# Nanobody replacements at an interface with thioredoxin

The target is a eukaryotic thioredoxin: MSVIHIKSAAEFDTYLSKGKCAVDFTAVWCGPCQFIGPKFDALSKKYTTIQFLKVDVDEVAEIAERLAISAMPTFCFFDNGQQSVSQLVGANEKELDRKLTELESS

The starting nanobody, numbered sequentially along its chain: QVQLVESGGGLVQAGGSLRLSCTASGRTSSIQYFAWFRQAPGKERDRVSAIDWSDGRTWYHDSVKGRFTISRDNAKNTVYLQMNSLKPEDTAVYYCAALARVEGNPNAYYKYWGQGTQVTVSS

Co-folded model of the target and the binder:
């Protein structure tokens, strides 16, 4: 399943209501965000039971505001709309992989 | 911890020029990137240009390439946007933004916004 680039808060809420989601809160002018982005994409092929979503915080600011996302990149993890695994702040591939394993097995 | 103040906006005729300034204060040593954004009435906010503060590398939106130039003055903690050959579609509120490193987490950045400065280009 390919990574979904979220275009609206309504679209985001629709995906969150359906199973397990991992969300990359990112911006194109953020160097670490751009470095980790391809790694997030690659991980979407490893964790096929999880929907991988990208939210550009400059494009869809409402979502980041609602979730109080103040730093980038931030990764959030949802199970049927509930945050079941704590968020990851920062471009840390090892921790991202570990939290995805945690989400998958929850 | 970082404050950004824009200046230099105003009313200008099509074909004219303006230079915007954005001066940072506070914990400015943590800033890694500056950017200019703009938002026209009824439109979403667009990225206009960005600069890597450490090495001076720049990025421009296609709609402004060749007309706008982002530059920096490290000693003054100031980024500039030189806007030439202005068109009515450039009318917008222009915002300065910065990304600063999170203390204790070198792989994360806080985003800061200025209050904006109005640019109006008349035909």
């Amino acid at each position: 399943m390919s990574v979904i680039h979220i275009k609206s808060a309504a679209e985001f809420d629709t995906y969150l209501s359906k199973g397990k989601c991992a969300v990359d809160f990112t911006a194109v002018w953020c160097g670490p965000c751009q470095f980790i982005g391809p790694k997030f994409d690659a991980l979407s092929k490893k964790y096929t039971t999880i929907q991988f979503l990208k939210v550009d915080v400059d494009e869809v600011a409402e979502i980041a505001e609602r979730l109080a996302i103040s730093a980038m990149p931030t990764f959030c993890f949802f199970d049927n709309g509930q945050q079941s695994v704590s968020q990851l702040v920062g471009a840390n591939e090892k921790e991202l992989d570990r939290k995805l394993t945690e989400l998958e097995s929850s | 911890q970082v404050q950004l103040v824009e200046s230099g906006g105003g009313l200008v005729q099509a074909g004219g020029s303006l230079r915007l300034s954005c001066t940072a204060s506070g914990r400015t040593s943590s800033i890694q990137y500056f950017a200019w954004f703009r938002q026209a009435p009824g439109k979403e906010r667009d990225r206009v240009s960005a600069i890597d503060w450490s090495d001076g590398r720049t990025w421009y939106h296609d709609s402004v390439k060749g007309r706008f130039t982002i530059s920096r003055d490290n000693a003054k903690n100031t980024v500039y946007l030189q806007m030439n050959s202005l068109k009515p579609e450039d009318t917008a509120v222009y915002y300065c933004a910065a990304l600063a490193r999170v203390e204790g987490n070198p792989n994360a950045y806080y985003k800061y916004w200025g209050q904006g400065t109005q640019v109006t280009v008349s035909s």

All structures and binding effects here are predictions drawn from modelled interfaces, not measurements.

## Position 107 in CDR3

Trial 1. The binder's N107 rests on target G90 and A91, with a backbone-to-backbone hydrogen bond to A91. What does N to S at position 107 do?

Result: The variant is expected to be a stronger binder and becomes the template, the design on which further replacements are made. S107 keeps these contacts and adds a hydrogen bond to the A91 backbone. Its short hydroxyl side chain may suit this loop.

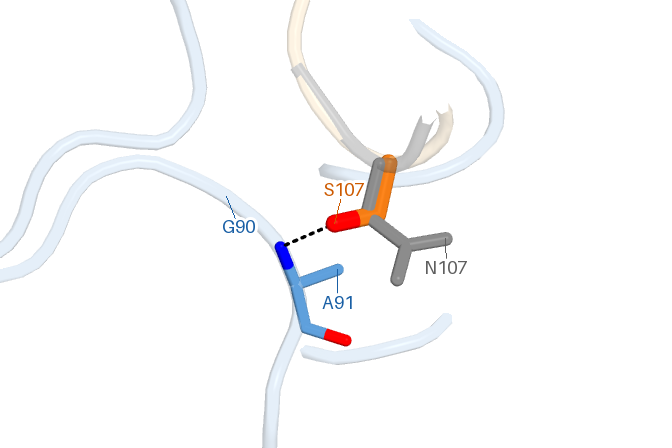
N to S at position 107 beside target G90 and A91, with the old side chain gray, the new one orange and target residues blue. Dashes in these pictures mark polar contacts in a single prediction; the text counts only contacts that most of the models share.

Trial 2. S107 now bonds twice to target A91. How does S to Y at position 107 fare?

Result: A much weaker binder is expected, so S107 stays. No reliable bound arrangement emerges, leaving the cause uncertain, but a rigid ring may be hard to fit here.

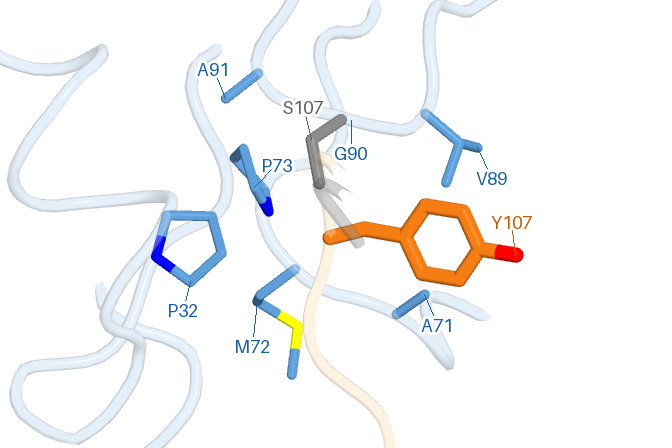
S to Y at position 107, with target P32, M72 and V89 to A91.

## CDR1 and CDR3 along the target's loops

Trial 3. Binder Y33, in CDR1, lies against target W29 and C30 and hydrogen-bonds to the G31 backbone. In CDR3, Y110 lies on target S70 and A71, while K111 touches M72 and forms a salt bridge with D58. What follows from combining Y to K at position 33, Y to S at position 110 and K to L at position 111?

Result: This design is expected to be a stronger binder, and all three replacements enter the template. K33 contacts target W29 and bonds to its backbone, S110 only grazes S70 and A71, and L111 settles against W29 and M72. Binder R47 and A108 lose their packing on target V28 and V89, respectively. Nonpolar contact at 111 may offset the lost salt bridge, but no single replacement can be credited.

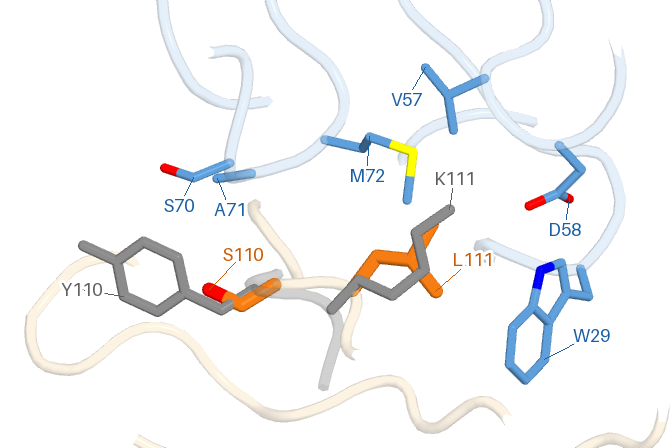
K to L at position 111 and Y to S at position 110, with target W29, D58 and S70 to M72.

Trial 4. S107 still holds target G90 and A91. Does the reversal, S to N at position 107, matter now?

Result: The variant is expected to bind about as well, and the template keeps S107. N107 loses the extra hydrogen bond but retains the backbone pairing with A91. Serine's advantage therefore seems to depend on the surrounding sequence.

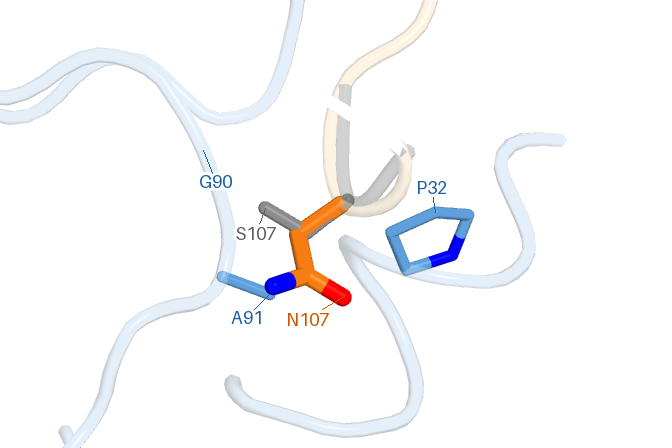
S to N at position 107, with target P32, G90 and A91.

Trial 5. Binder A108 only brushes target M72, V89 and G90. What is the effect of A to G at position 108?

Result: The design is expected to be a far weaker binder and is set aside. G108 still brushes M72 and G90, so contacts explain little. Glycine's flexibility may loosen a loop whose backbone has to line up with the target's.

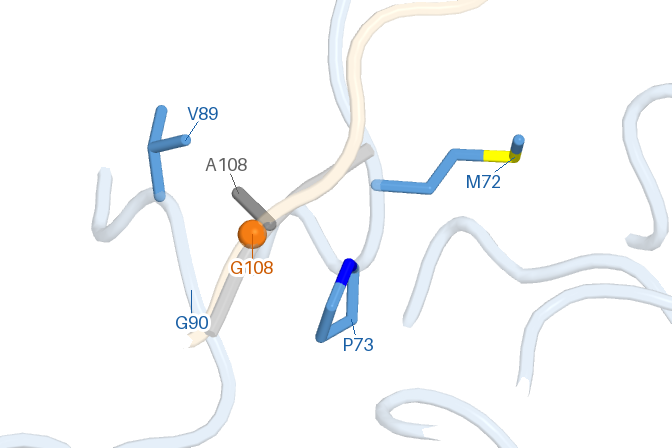
A to G at position 108, with target M72, P73, V89 and G90.

Trial 6. Binder Y109 leans on target P32, and its backbone pairs with that of M72. What about Y to E at position 109?

Result: A stronger binder is expected, and E109 joins the template. It keeps both contacts and gains a hydrogen bond to the target's G31 backbone, while binder S110 gains one to the S70 backbone. A slim, flexible side chain may fit beside P32 more easily than a ring.

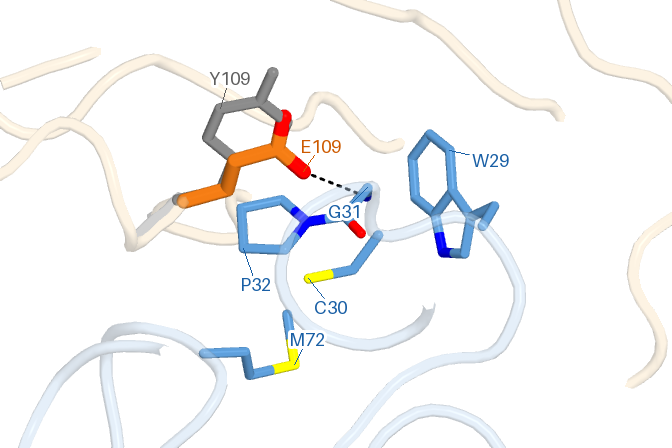
Y to E at position 109, with target W29 to P32 and M72.

Trial 7. S107 contacts only G90 and A91 on the target. What comes of S to R at position 107?

Result: Expected binding is essentially unchanged, and S107 remains. R107 keeps the backbone pairing, drops the second bond to A91, and reaches target N92 with a hydrogen bond. The exchange may simply balance out. A long side chain is tolerated, which suggests that tyrosine's difficulty lies in its shape.

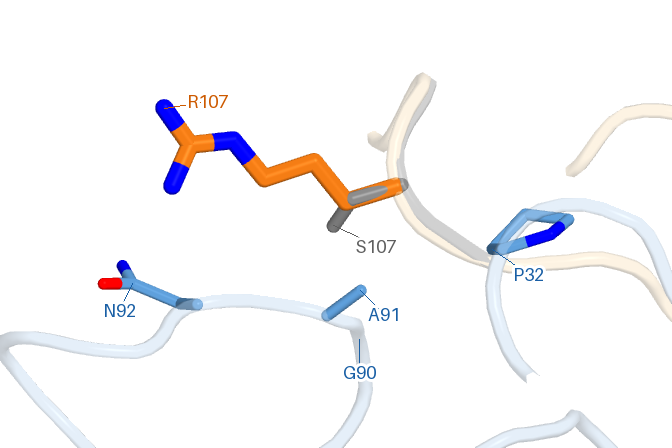
S to R at position 107, with target P32 and G90 to N92.

Trial 8. A35, in the binder's CDR1, sits against target W29. How does A to W at position 35 turn out?

Result: The variant is expected to be a much weaker binder, so A35 is kept. W35 touches target W29, but the binder's framework residues F37 and R47 lose it, and F37 also loses target D58. The large ring probably takes up room that W29 needs.

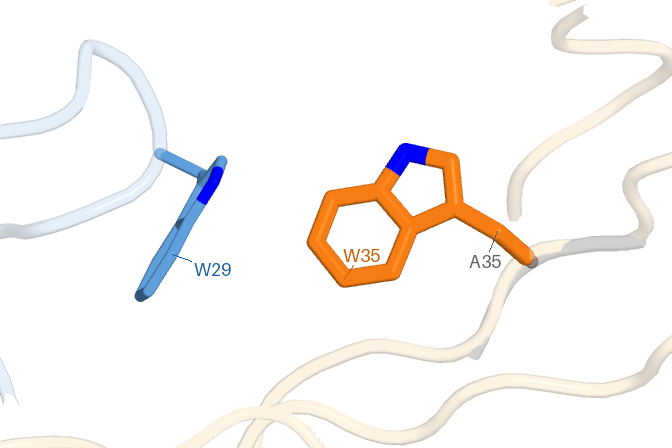
A to W at position 35 beside target W29, with the old binder superimposed on the new pose.

Trial 9. Binder E109 touches target P32 and bonds to the backbones of G31 and M72. What happens with E to M at position 109?

Result: Similar binding is expected, and the template stands. M109 lies against C30 and P32 and keeps the M72 pairing. The G31 bond disappears, as does binder S110's bond to target S70, so neither seems essential.

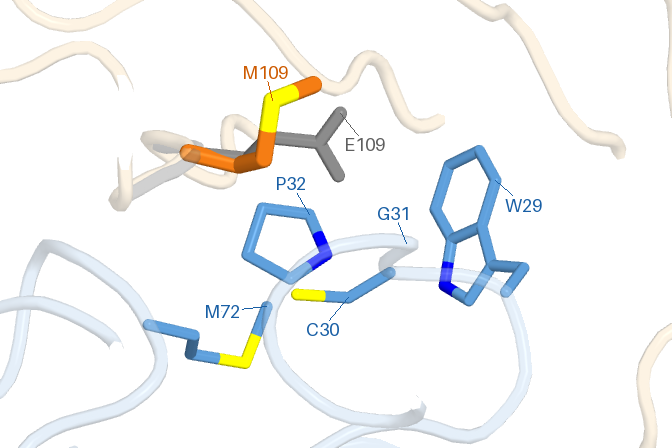
E to M at position 109, with target W29 to P32 and M72.

Trial 10. Binder S110 hydrogen-bonds to the backbone of target S70. What does S to A at position 110 change?

Result: The variant is expected to be a comparable binder, and S110 stays. A110 makes only glancing contact with S70 and A71, but binder L111 now pairs its backbone with S70, perhaps compensating.

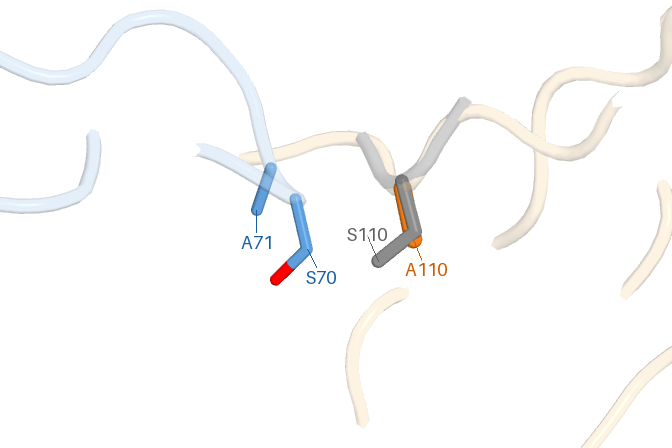
S to A at position 110, with target S70 and A71.

Trial 11. E109 carries a negative charge beside target G31 and P32. How does E to R at position 109 compare?

Result: Expected binding again holds level, and E109 is retained. R109 behaves like methionine, touching C30 and P32 and keeping the M72 pairing, while the bonds to target G31 and S70 vanish. Since negative, neutral and positive side chains do equally well, the gain in trial 6 probably owes more to removing tyrosine than to charge.

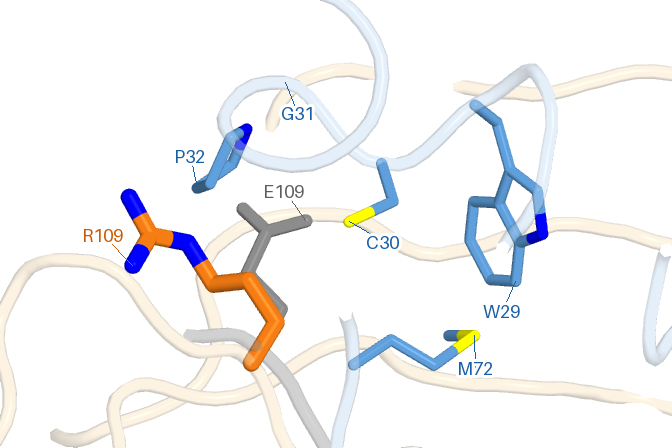
E to R at position 109, with target W29 to P32 and M72.

## Around target W29

Trial 12. In the binder's CDR3, A98 grazes target W29, L99 rests on W29 and C30, and L111 on W29 and M72. What do A to L at position 98, L to Q at position 99 and L to I at position 111 do together?

Result: A far weaker binder is expected, and none is adopted. L98 and I111 keep their predecessors' contacts. Q99 touches W29 and bonds to its backbone but leaves C30. Binder K33 no longer packs against W29, and E109 loses its bond to target G31. Polarity at 99 may be costly, though the three effects cannot be separated.

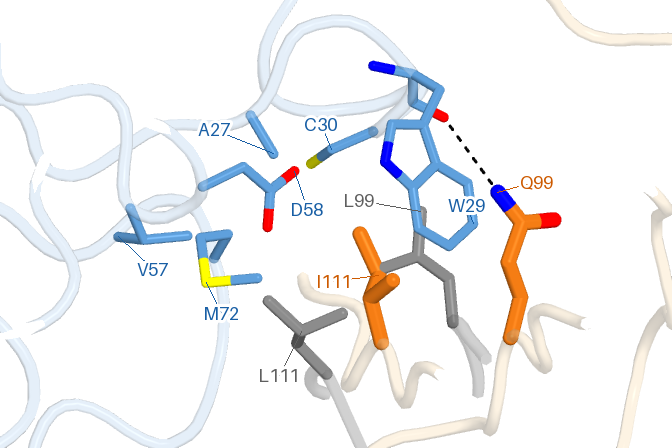
L to I at position 111 and L to Q at position 99, with target W29, C30, D58 and M72.

Trial 13. Binder F34, in CDR1, hardly reaches target W29, while L99 and L111 flank it and also touch C30 and M72, respectively. What follows from F to Y at position 34, L to E at position 99 and L to M at position 111?

Result: This combination is expected to be a much weaker binder and is dropped. The nanobody shifts on the target. Y34 has no consistent contact, and E99 and M111 retain only W29. Binder K33 and A35 lose W29, and F37 loses target D58. A charge against this nonpolar patch is a plausible cause, but is not tested alone.

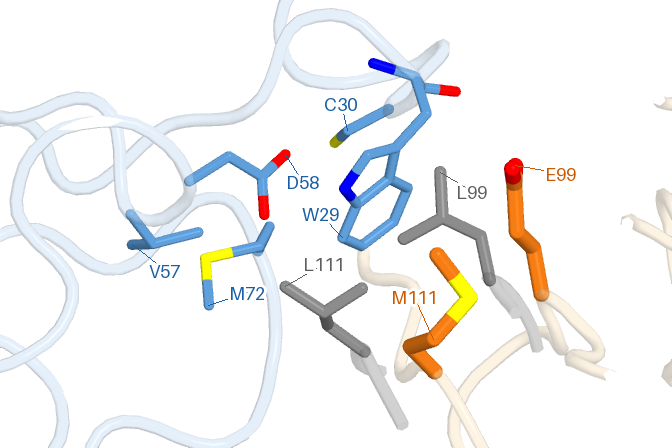
L to M at position 111 and L to E at position 99, with target W29, C30, D58 and M72.

Trial 14. Binder K33 lies against target W29. What is the effect of K to A at position 33?

Result: The design is expected to be a stronger binder and becomes the template. A33 still touches W29, binder A50 in CDR2 now does too, and R47 forms a salt bridge with target D58. Binder E109 gives up its bond to target G31, and L111 its contact with M72. The smaller side chain may let W29 seat better against the nanobody.

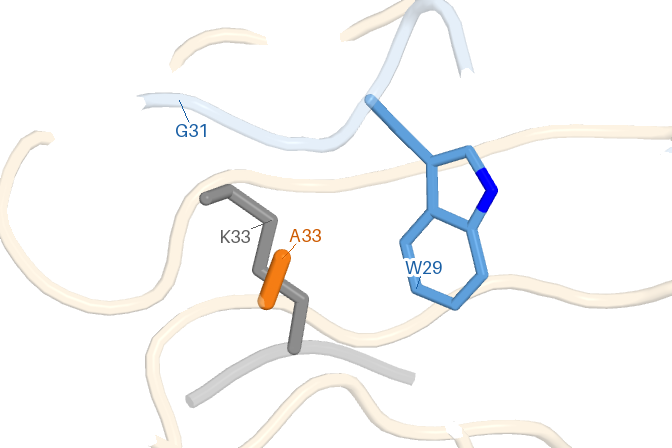
K to A at position 33, with target W29 and G31.

## CDR3 against target V89 and C30

Trial 15. Binder A108 has only light contact with target M72, V89 and G90. How does A to P at position 108 fare?

Result: A weaker binder is expected, so A108 stays. P108 presses on target A71 and V89, and binder P106 reaches A91 and N92. However, binder N105 loses its hydrogen bond to V89, and S107 loses G90 and its backbone pairing with A91. Proline's constrained backbone probably pulls the loop out of register.

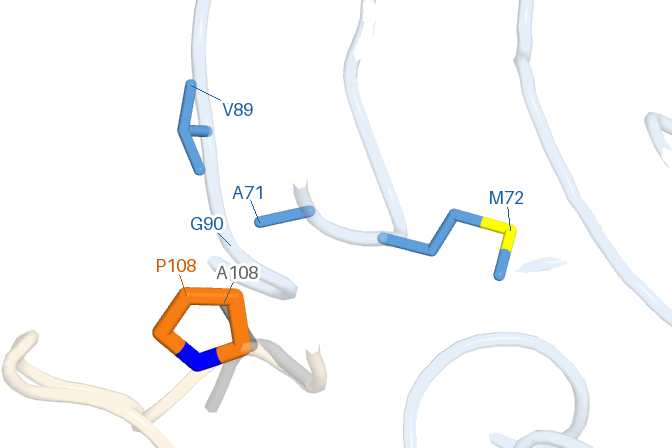
A to P at position 108, with target A71, M72, V89 and G90.

Trial 16. Binder L99 covers target W29 and C30. What does L to F at position 99 bring?

Result: The variant is expected to be a weaker binder, and L99 is kept. F99 holds both contacts and adds target A27. Binder R47 gains a salt bridge with target D56, and E109 gains contact with C30 and a bond to G31. Yet binder A33, A97 and L111 all lose W29, suggesting that the ring displaces it from its pocket.

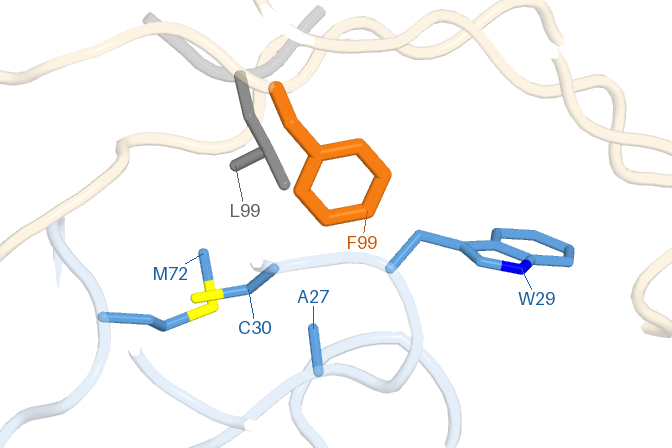
L to F at position 99, with target A27, W29, C30 and M72.

## What this target wants from a binder

The best design, from trial 14, carries A33, S107, E109, S110 and L111 and is expected to be a much stronger binder than the starting nanobody: QVQLVESGGGLVQAGGSLRLSCTASGRTSSIQAFAWFRQAPGKERDRVSAIDWSDGRTWYHDSVKGRFTISRDNAKNTVYLQMNSLKPEDTAVYYCAALARVEGNPSAESLYWGQGTQVTVSS

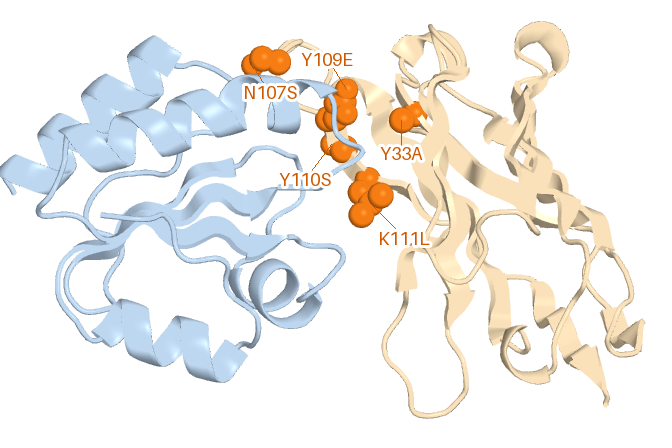
The whole final complex, with the target pale blue, the binder pale orange and side chains that differ from the start as orange spheres.

The predictions favor a roomy, mostly nonpolar pocket for target W29. Binder A33, A35, A50 and A97 supply small side chains, while F37, R47, L99 and L111 complete the lining, and R47 pairs with target D58. Leucine does best among the residues tried at 99.

They also favor a CDR3 that hydrogen-bonds to the target's backbone, through binder N105 to V89, S107 to A91 and E109 to M72. Alanine is preferred at 108. Position 107 accepts S, N or R, position 109 accepts flexible E, M or R, and position 110 accepts small S or A.

The predictions argue against large rings at 35, 99, 107 and 109, against glycine or proline at 108 and, less certainly, against polar side chains at 99. Extra contacts appear to be a poor trade when they unseat W29 or disturb the backbone pairing.